Interviewer: What is the target?

Designer: It is D,D-heptose 1,7-bisphosphate phosphatase from Helicobacter. All structures and outcomes here are computed, and none has been measured experimentally.

Interviewer: The target sequence is MRKCAFFDRDGVINEDLGYVYKQKDFIFCDGLFELLKTLKKQNYLLLVMTNQSGIARGYYTQEDLFILHQYMQDTLTHKLGFCFDRIYHCPHLPSQNCECRKPNIGMVKAALKDFEIDLKQSFFVGDNITDMQCAENAGIWGKFLLQKDEKNTESSQHSIKNLQKISTLHQLHSIIQANES

The starting design, a 67-residue minibinder, is MKLRLFIPPRYQNEAEFAAHVKYLARLFRDPEYQSPEDRAYIRSVFEEMLRRHPQYARFRSKLSLFE

Predicted complex (target, then binder):
Amino acid sequence: MRKCAFFDRDGVINEDLGYVYKQKDFIFCDGLFELLKTLKKQNYLLLVMTNQSGIARGYYTQEDLFILHQYMQDTLTHKLGFCFDRIYHCPHLPSQNCECRKPNIGMVKAALKDFEIDLKQSFFVGDNITDMQCAENAGIWGKFLLQKDEKNTESSQHSIKNLQKISTLHQLHSIIQANES
Amino acid sequence: MKLRLFIPPRYQNEAEFAAHVKYLARLFRDPEYQSPEDRAYIRSVFEEMLRRHPQYARFRSKLSLFE
Repeated sequence: MRKCAFFDRDGVINEDLGYVYKQKDFIFCDGLFELLKTLKKQNYLLLVMTNQSGIARGYYTQEDLFILHQYMQDTLTHKLGFCFDRIYHCPHLPSQNCECRKPNIGMVKAALKDFEIDLKQSFFVGDNITDMQCAENAGIWGKFLLQKDEKNTESSQHSIKNLQKISTLHQLHSIIQANES
Repeated sequence: MKLRLFIPPRYQNEAEFAAHVKYLARLFRDPEYQSPEDRAYIRSVFEEMLRRHPQYARFRSKLSLFE
């Protein structure tokens, strides 16, 4: 069984400009490349879990999303020599009550069919509390909530175990590096 | 700095495979990748896609896009 790093896409991998589906709008977040290098060295499986309601809203298609993700994977492969091992997405509206949209765990369940993952040695990094709820619901041990703003969120989700708030991916990178020694 | 491209281990359906072929064809015509080495490499990526995914063998006719 392998430990896994689960990544939200928008706001974590790429800057969240809203319904990002065009190559020109896909801007990698600061600190991502260094974090991925360290995770790869520590033998983490690297998976993406992204809600993409823009498909159900008609803003872009499955084909548009695939091309964007191919651009992402090619860029990472070119720069780092590796990329994410798999990308999972949910195309539905929140109102459709599907199993795959976070905080539901359908995308994590799909990953568990594709890979042998040790969820108790794994973590999820996301910029929304729904990512942390998804991780809790799935049994993923580590939870990193990326909050770039100093806004007060302390009153929400105190029941989510092993949750750490971070303000940058560099901060997460430092935490992961410290575990190496 | 050598061009390195990713081949997905699976495609959800034929439309995704077709989309990847179109994307590679655009790269093949991109002014940044006109060296003989880059063009040969991009063509080899498409050939490898066909080899790894024999269910999409009908796309071999698209090799003409990489000449």

Where does it sit?

Designer: Mainly along the target's helical stretch from E63 to H78, and beside the loop and strand running from G81 to R86. The binder covers this site with its N-terminal loop and first helix.

Interviewer: The first trial is F6Y/Y23R. What happens?

Designer: Predicted binding is far stronger, and this becomes the working design. In the binder's loop, Y6 keeps the phenylalanine's backbone hydrogen bonds to target Q70 and D74 and its packing on Q73 and C83. In the first helix, Y23 lies against target I67 and Q70 and hydrogen-bonds to D74. R23 instead forms a salt bridge with D74, packs on Q70 and Y71, and hydrogen-bonds to the target's Q23. The charge pairing is a plausible cause, though neither mutation is tested alone.

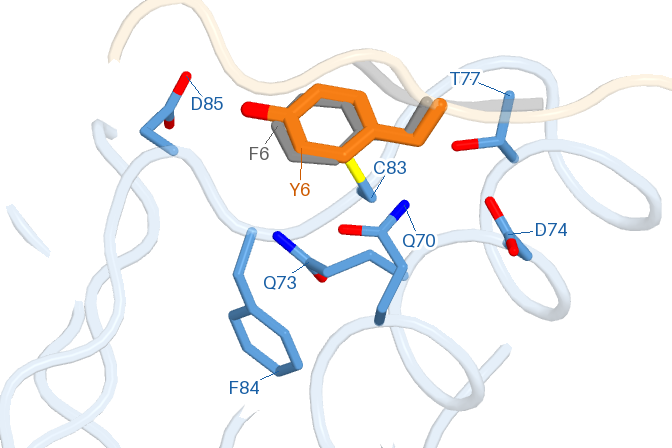
F6Y near target Q70, Q73, D74 and C83, with the old side chain gray, the new one orange and target residues blue. These views use one predicted model apiece and draw its polar contacts as dashes; a bond that most other predictions lack is treated as absent in the text.

Interviewer: What about V45T/L65D?

Designer: The pair is predicted to be harmless, with no clear gain, so it is not kept. These positions, in the binder's second and third helices, make no lasting contact with the target before or after.

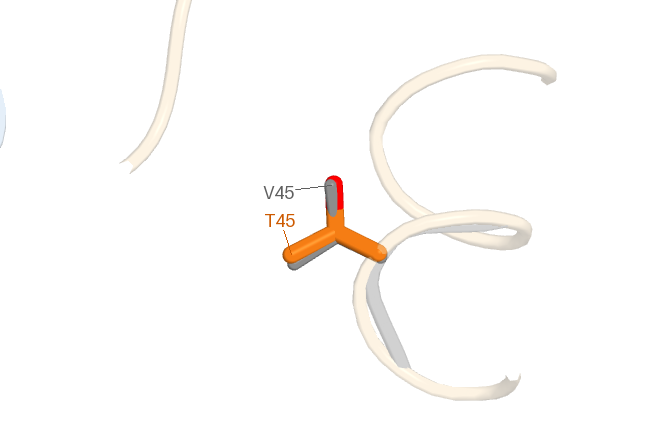
V45T, with no target residue near enough to draw.

Interviewer: And L3D/R10D?

Designer: Predicted affinity falls sharply, and the binder has no reliable placement. Loop residue L3 only grazes target H78, while R10 forms a salt bridge with target D114 but lies near the like-charged R86. Aspartate might suit R86, yet it could repel D114. The added charge at position 3 may also contribute.

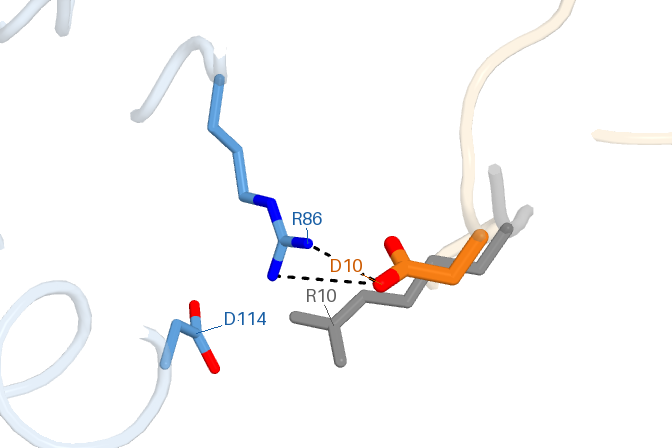
R10D with target R86 and D114.

Interviewer: How does R4H/Y6W fare?

Designer: It is predicted to weaken binding greatly, leaving the pose uncertain. Binder R4 rests on target T77, with a backbone hydrogen bond to H78. Histidine may not reproduce that fit, and a bulky tryptophan could displace the backbone at position 6 from target Q70 and D74.

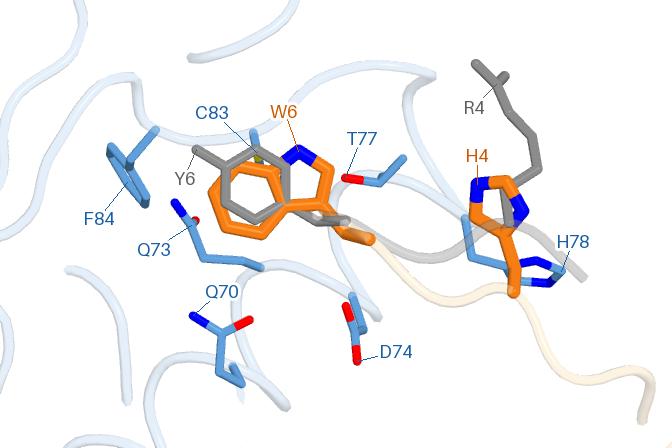
Y6W and R4H near target Q70, D74, T77 and H78.

Interviewer: What comes of K2R/R23Y?

Designer: The mutations are predicted to be very harmful, and no convincing complex emerges. Restoring tyrosine at binder position 23 removes the charge that pairs with target D74, a likely cost. Binder K2 holds target H78 through its backbone, which arginine could also do in principle.

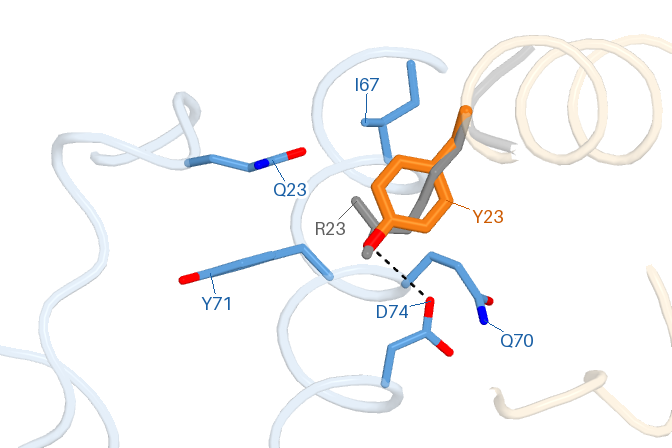
R23Y among target Q23, I67, Q70, Y71 and D74.

Interviewer: Next is R4Y/A19Q.

Designer: Predicted binding is much weaker, with no dependable pose. In the binder's first helix, A19 sits against target E63, F66 and I67, where glutamine may be too large. Tyrosine also puts a rigid ring in place of the flexible R4 beside target T77 and H78.

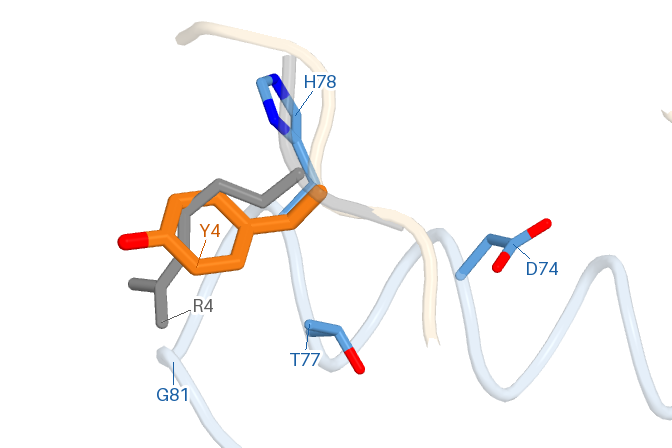
R4Y overlaid on the working design's pose, near target D74, T77, H78 and G81.

Interviewer: What does P8D/E16W do?

Designer: It is predicted to impair binding severely, and the binder's position becomes unclear. Its P8 packs on target Q70, and its helical E16 on F66. Losing proline may loosen the loop, while tryptophan may crowd F66 despite the appeal of pairing aromatic rings.

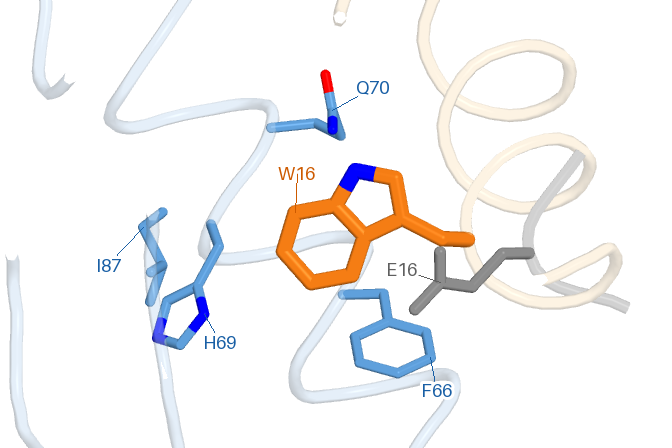
E16W near target F66, H69, Q70 and I87.

Interviewer: And Y11L/K22T?

Designer: Predicted affinity drops a long way, and the pose is unresolved. Leucine removes the aromatic ring that the binder's loop lays against target F66. Threonine, short and uncharged, cannot replace the salt bridge from helical K22 to target E63. Either loss could matter.

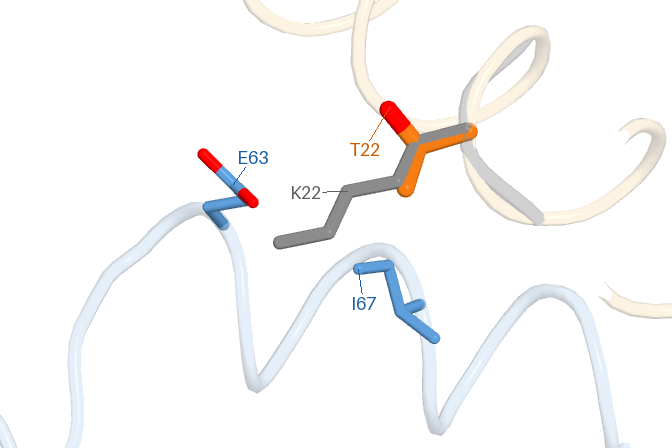
K22T overlaid on the working design's pose, with target E63 and I67.

Interviewer: How about R10F/D38E?

Designer: This is predicted to improve binding, and both mutations join the working design. Binder position 10 gives up its salt bridge with target D114, but also sheds the positive charge next to R86, and F10 now packs on that arginine. Aromatic rings often sit well against arginine, so this is the likelier source of the gain, though it is not isolated. Position 38, in the second helix, has no steady target contact with either side chain.

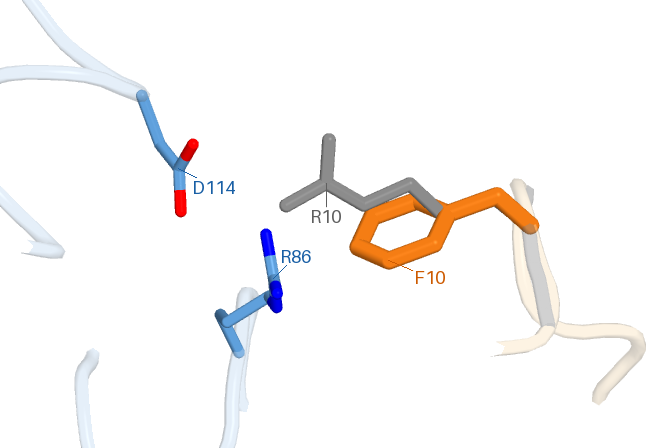
R10F with target R86 and D114.

Interviewer: What follows from Y6N/Y11W?

Designer: Binding is predicted to be far weaker, without a trustworthy pose. Asparagine offers much less surface than binder Y6 for packing on target Q73 and C83. Tryptophan keeps position 11 aromatic, but may fit differently against target F66.

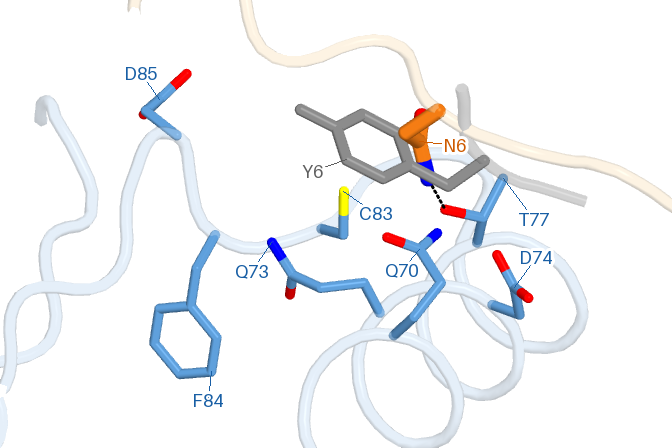
Y6N near target Q70, Q73, D74 and C83.

Interviewer: Now V21I/V45T.

Designer: Predicted affinity rises, and both are carried forward. Neither position, in the binder's first and second helices, is in steady contact with the target before or after. Elsewhere, binder R4 trades its backbone hydrogen bond to target H78 for packing, M1 leaves H78, and A19 leaves E63. These shifts do not explain the gain. V45T makes little difference alongside L65D, which hints at V21I, perhaps acting through the binder's own packing.

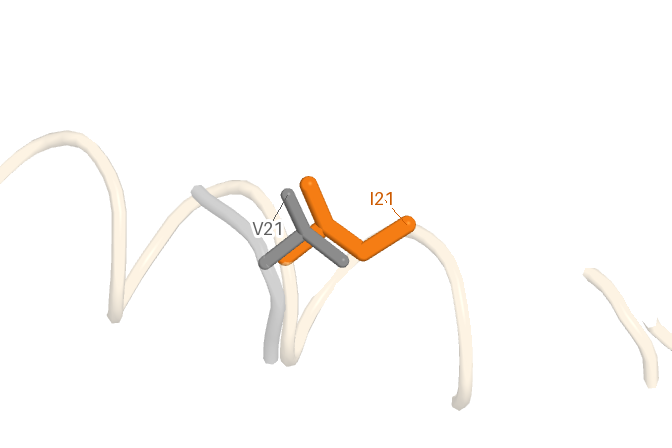
V21I, with no target residue within drawing range.

Interviewer: What is the outcome for Y11Q/A19L?

Designer: The pair is predicted to weaken binding substantially, and the arrangement of the complex is uncertain. Binder Y11 and A19 both touch target F66. Glutamine takes away a ring and leucine adds bulk, so the fit around F66 may suffer from both directions.

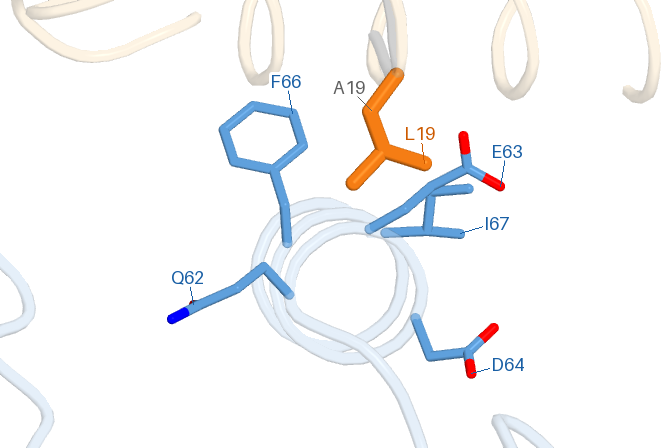
A19L overlaid on the working design's pose, near target E63, F66 and I67.

Interviewer: And K2R/L5R?

Designer: Predicted binding weakens drastically, with no settled pose. Binder L5 packs on target D74, so arginine might seem a natural partner. However, binder R23 already pairs with D74, and another positive charge could compete. K2R, at the backbone contact with target H78, may share the blame.

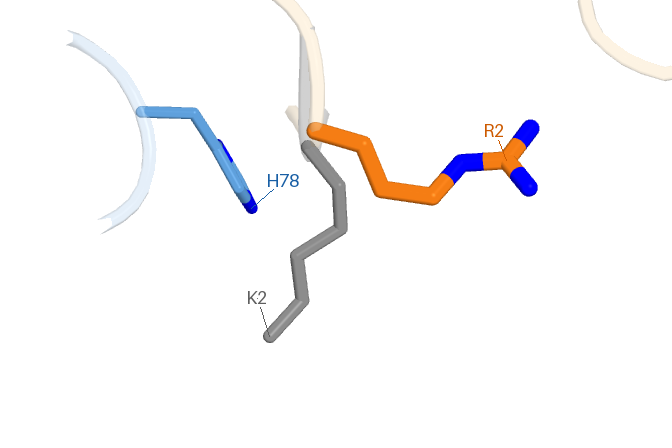
K2R overlaid on the working design's pose, beside target H78.

Interviewer: What about L5A/R23A?

Designer: That is predicted to be highly harmful, and the binder cannot be placed with confidence. The alanines strip away both L5's packing and R23's salt bridge at target D74, and offer little to cover Q70 and Y71. This suggests that the area around D74 needs substantial side chains.

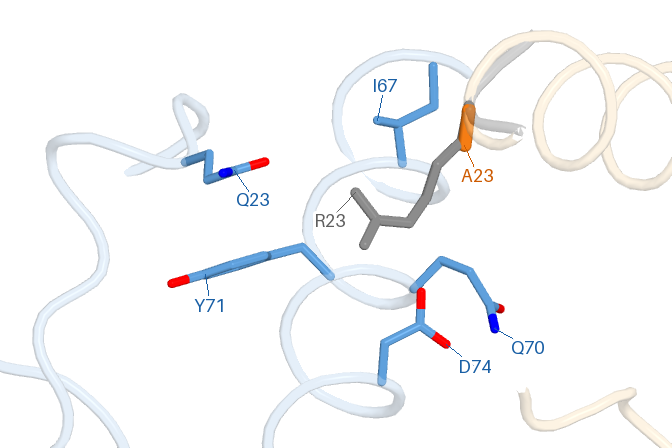
R23A overlaid on the working design's pose, near target Q70, Y71 and D74.

Interviewer: How does K2R/K22R turn out?

Designer: Predicted affinity falls steeply, although the charges are unchanged. Binder R2 retains the backbone hydrogen bond to target H78. R22 keeps the salt bridge to target E63 but loses lysine's packing on E63 and I67, which may be part of the cost. K2R recurs in pairs that fare badly, though the contacts give no reason for that.

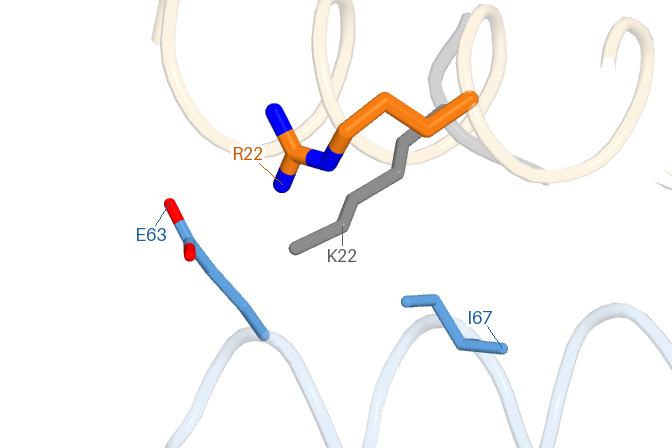
K22R with target E63 and I67.

Interviewer: And L3A/R4Y?

Designer: These are predicted to impair binding heavily, with no reliable pose. Binder L3 only brushes target H78, whereas R4 packs on both T77 and H78. As with the earlier replacements of R4, a ring may suit this spot less than a long, flexible chain, but each comes with a second mutation.

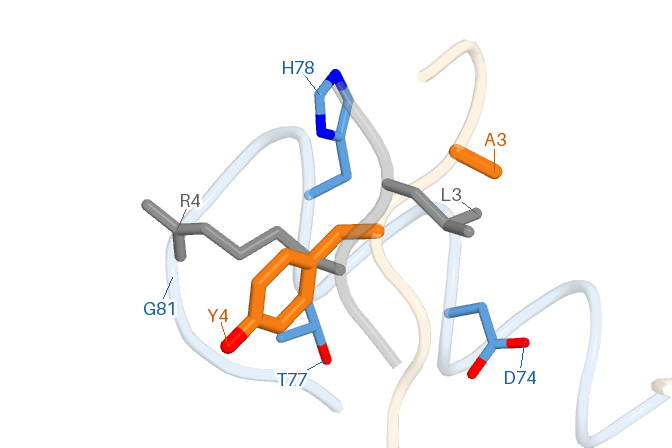
R4Y and L3A near target D74, T77, H78 and G81.

Interviewer: What happens with L5F/F10L?

Designer: Predicted binding is considerably weaker. Binder F5 still packs on target D74, but L10 has no lasting contact in place of F10's with R86. New packing of binder A19 on target E63 and I67 does not compensate. The result fits a preference for a ring at position 10, although F5 could also be unfavorable.

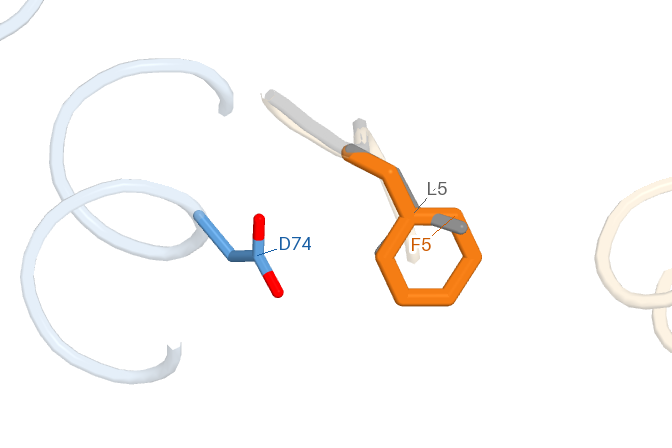
L5F beside target D74.

Interviewer: And Y6F/R23Y?

Designer: Restoring these starting residues is predicted to weaken binding greatly, so the working design stays. Binder F6 makes the same contacts as Y6. Y23 packs on target I67, Q70, Y71 and D74, but offers D74 a hydrogen bond in place of a salt bridge, and binder P8 loses contact with Q70. Broader packing apparently does not make up for the charge, though the hydroxyl at position 6 may also count.

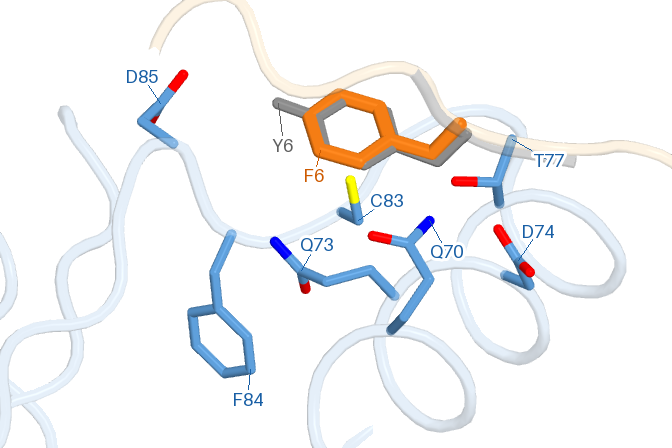
Y6F near target Q70, Q73, D74 and C83.

Interviewer: Which design comes out best overall?

Designer: The one carrying F6Y/R10F/V21I/Y23R/D38E/V45T. Its interface is confidently modelled, and its predicted binding is far stronger than the starting design's. Its sequence is MKLRLYIPPFYQNEAEFAAHIKRLARLFRDPEYQSPEERAYIRSTFEEMLRRHPQYARFRSKLSLFE

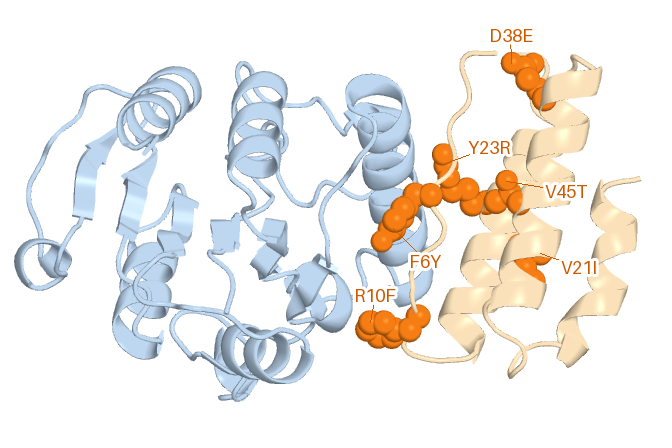
The whole final complex, with the target pale blue, the binder pale orange and side chains that differ from the start as orange spheres.

Interviewer: So what does this target want from a binder?

Designer: The predictions favor positive charges facing the acidic residues of the target's helix: arginine at binder position 23 for D74, and lysine at 22 for E63. In the binder's loop, they favor tyrosine at 6, with its backbone bonded to target Q70 and D74, and phenylalanine at 10 against R86. Binder K2 and R4 hold the end near target T77 and H78, L5 covers D74, and P8 rests on Q70. Target F66 is surrounded by binder Y11, E16, H20 and a small A19.

They disfavor losing those helical charges, adding bulk at 16 or 19, putting rings at 4 or acids at 3, 8 and 10, and replacing the tyrosines at 6 and 11. Even lysine-to-arginine swaps cannot be assumed safe. Because the mutations all come in pairs, each preference at a single position remains an inference.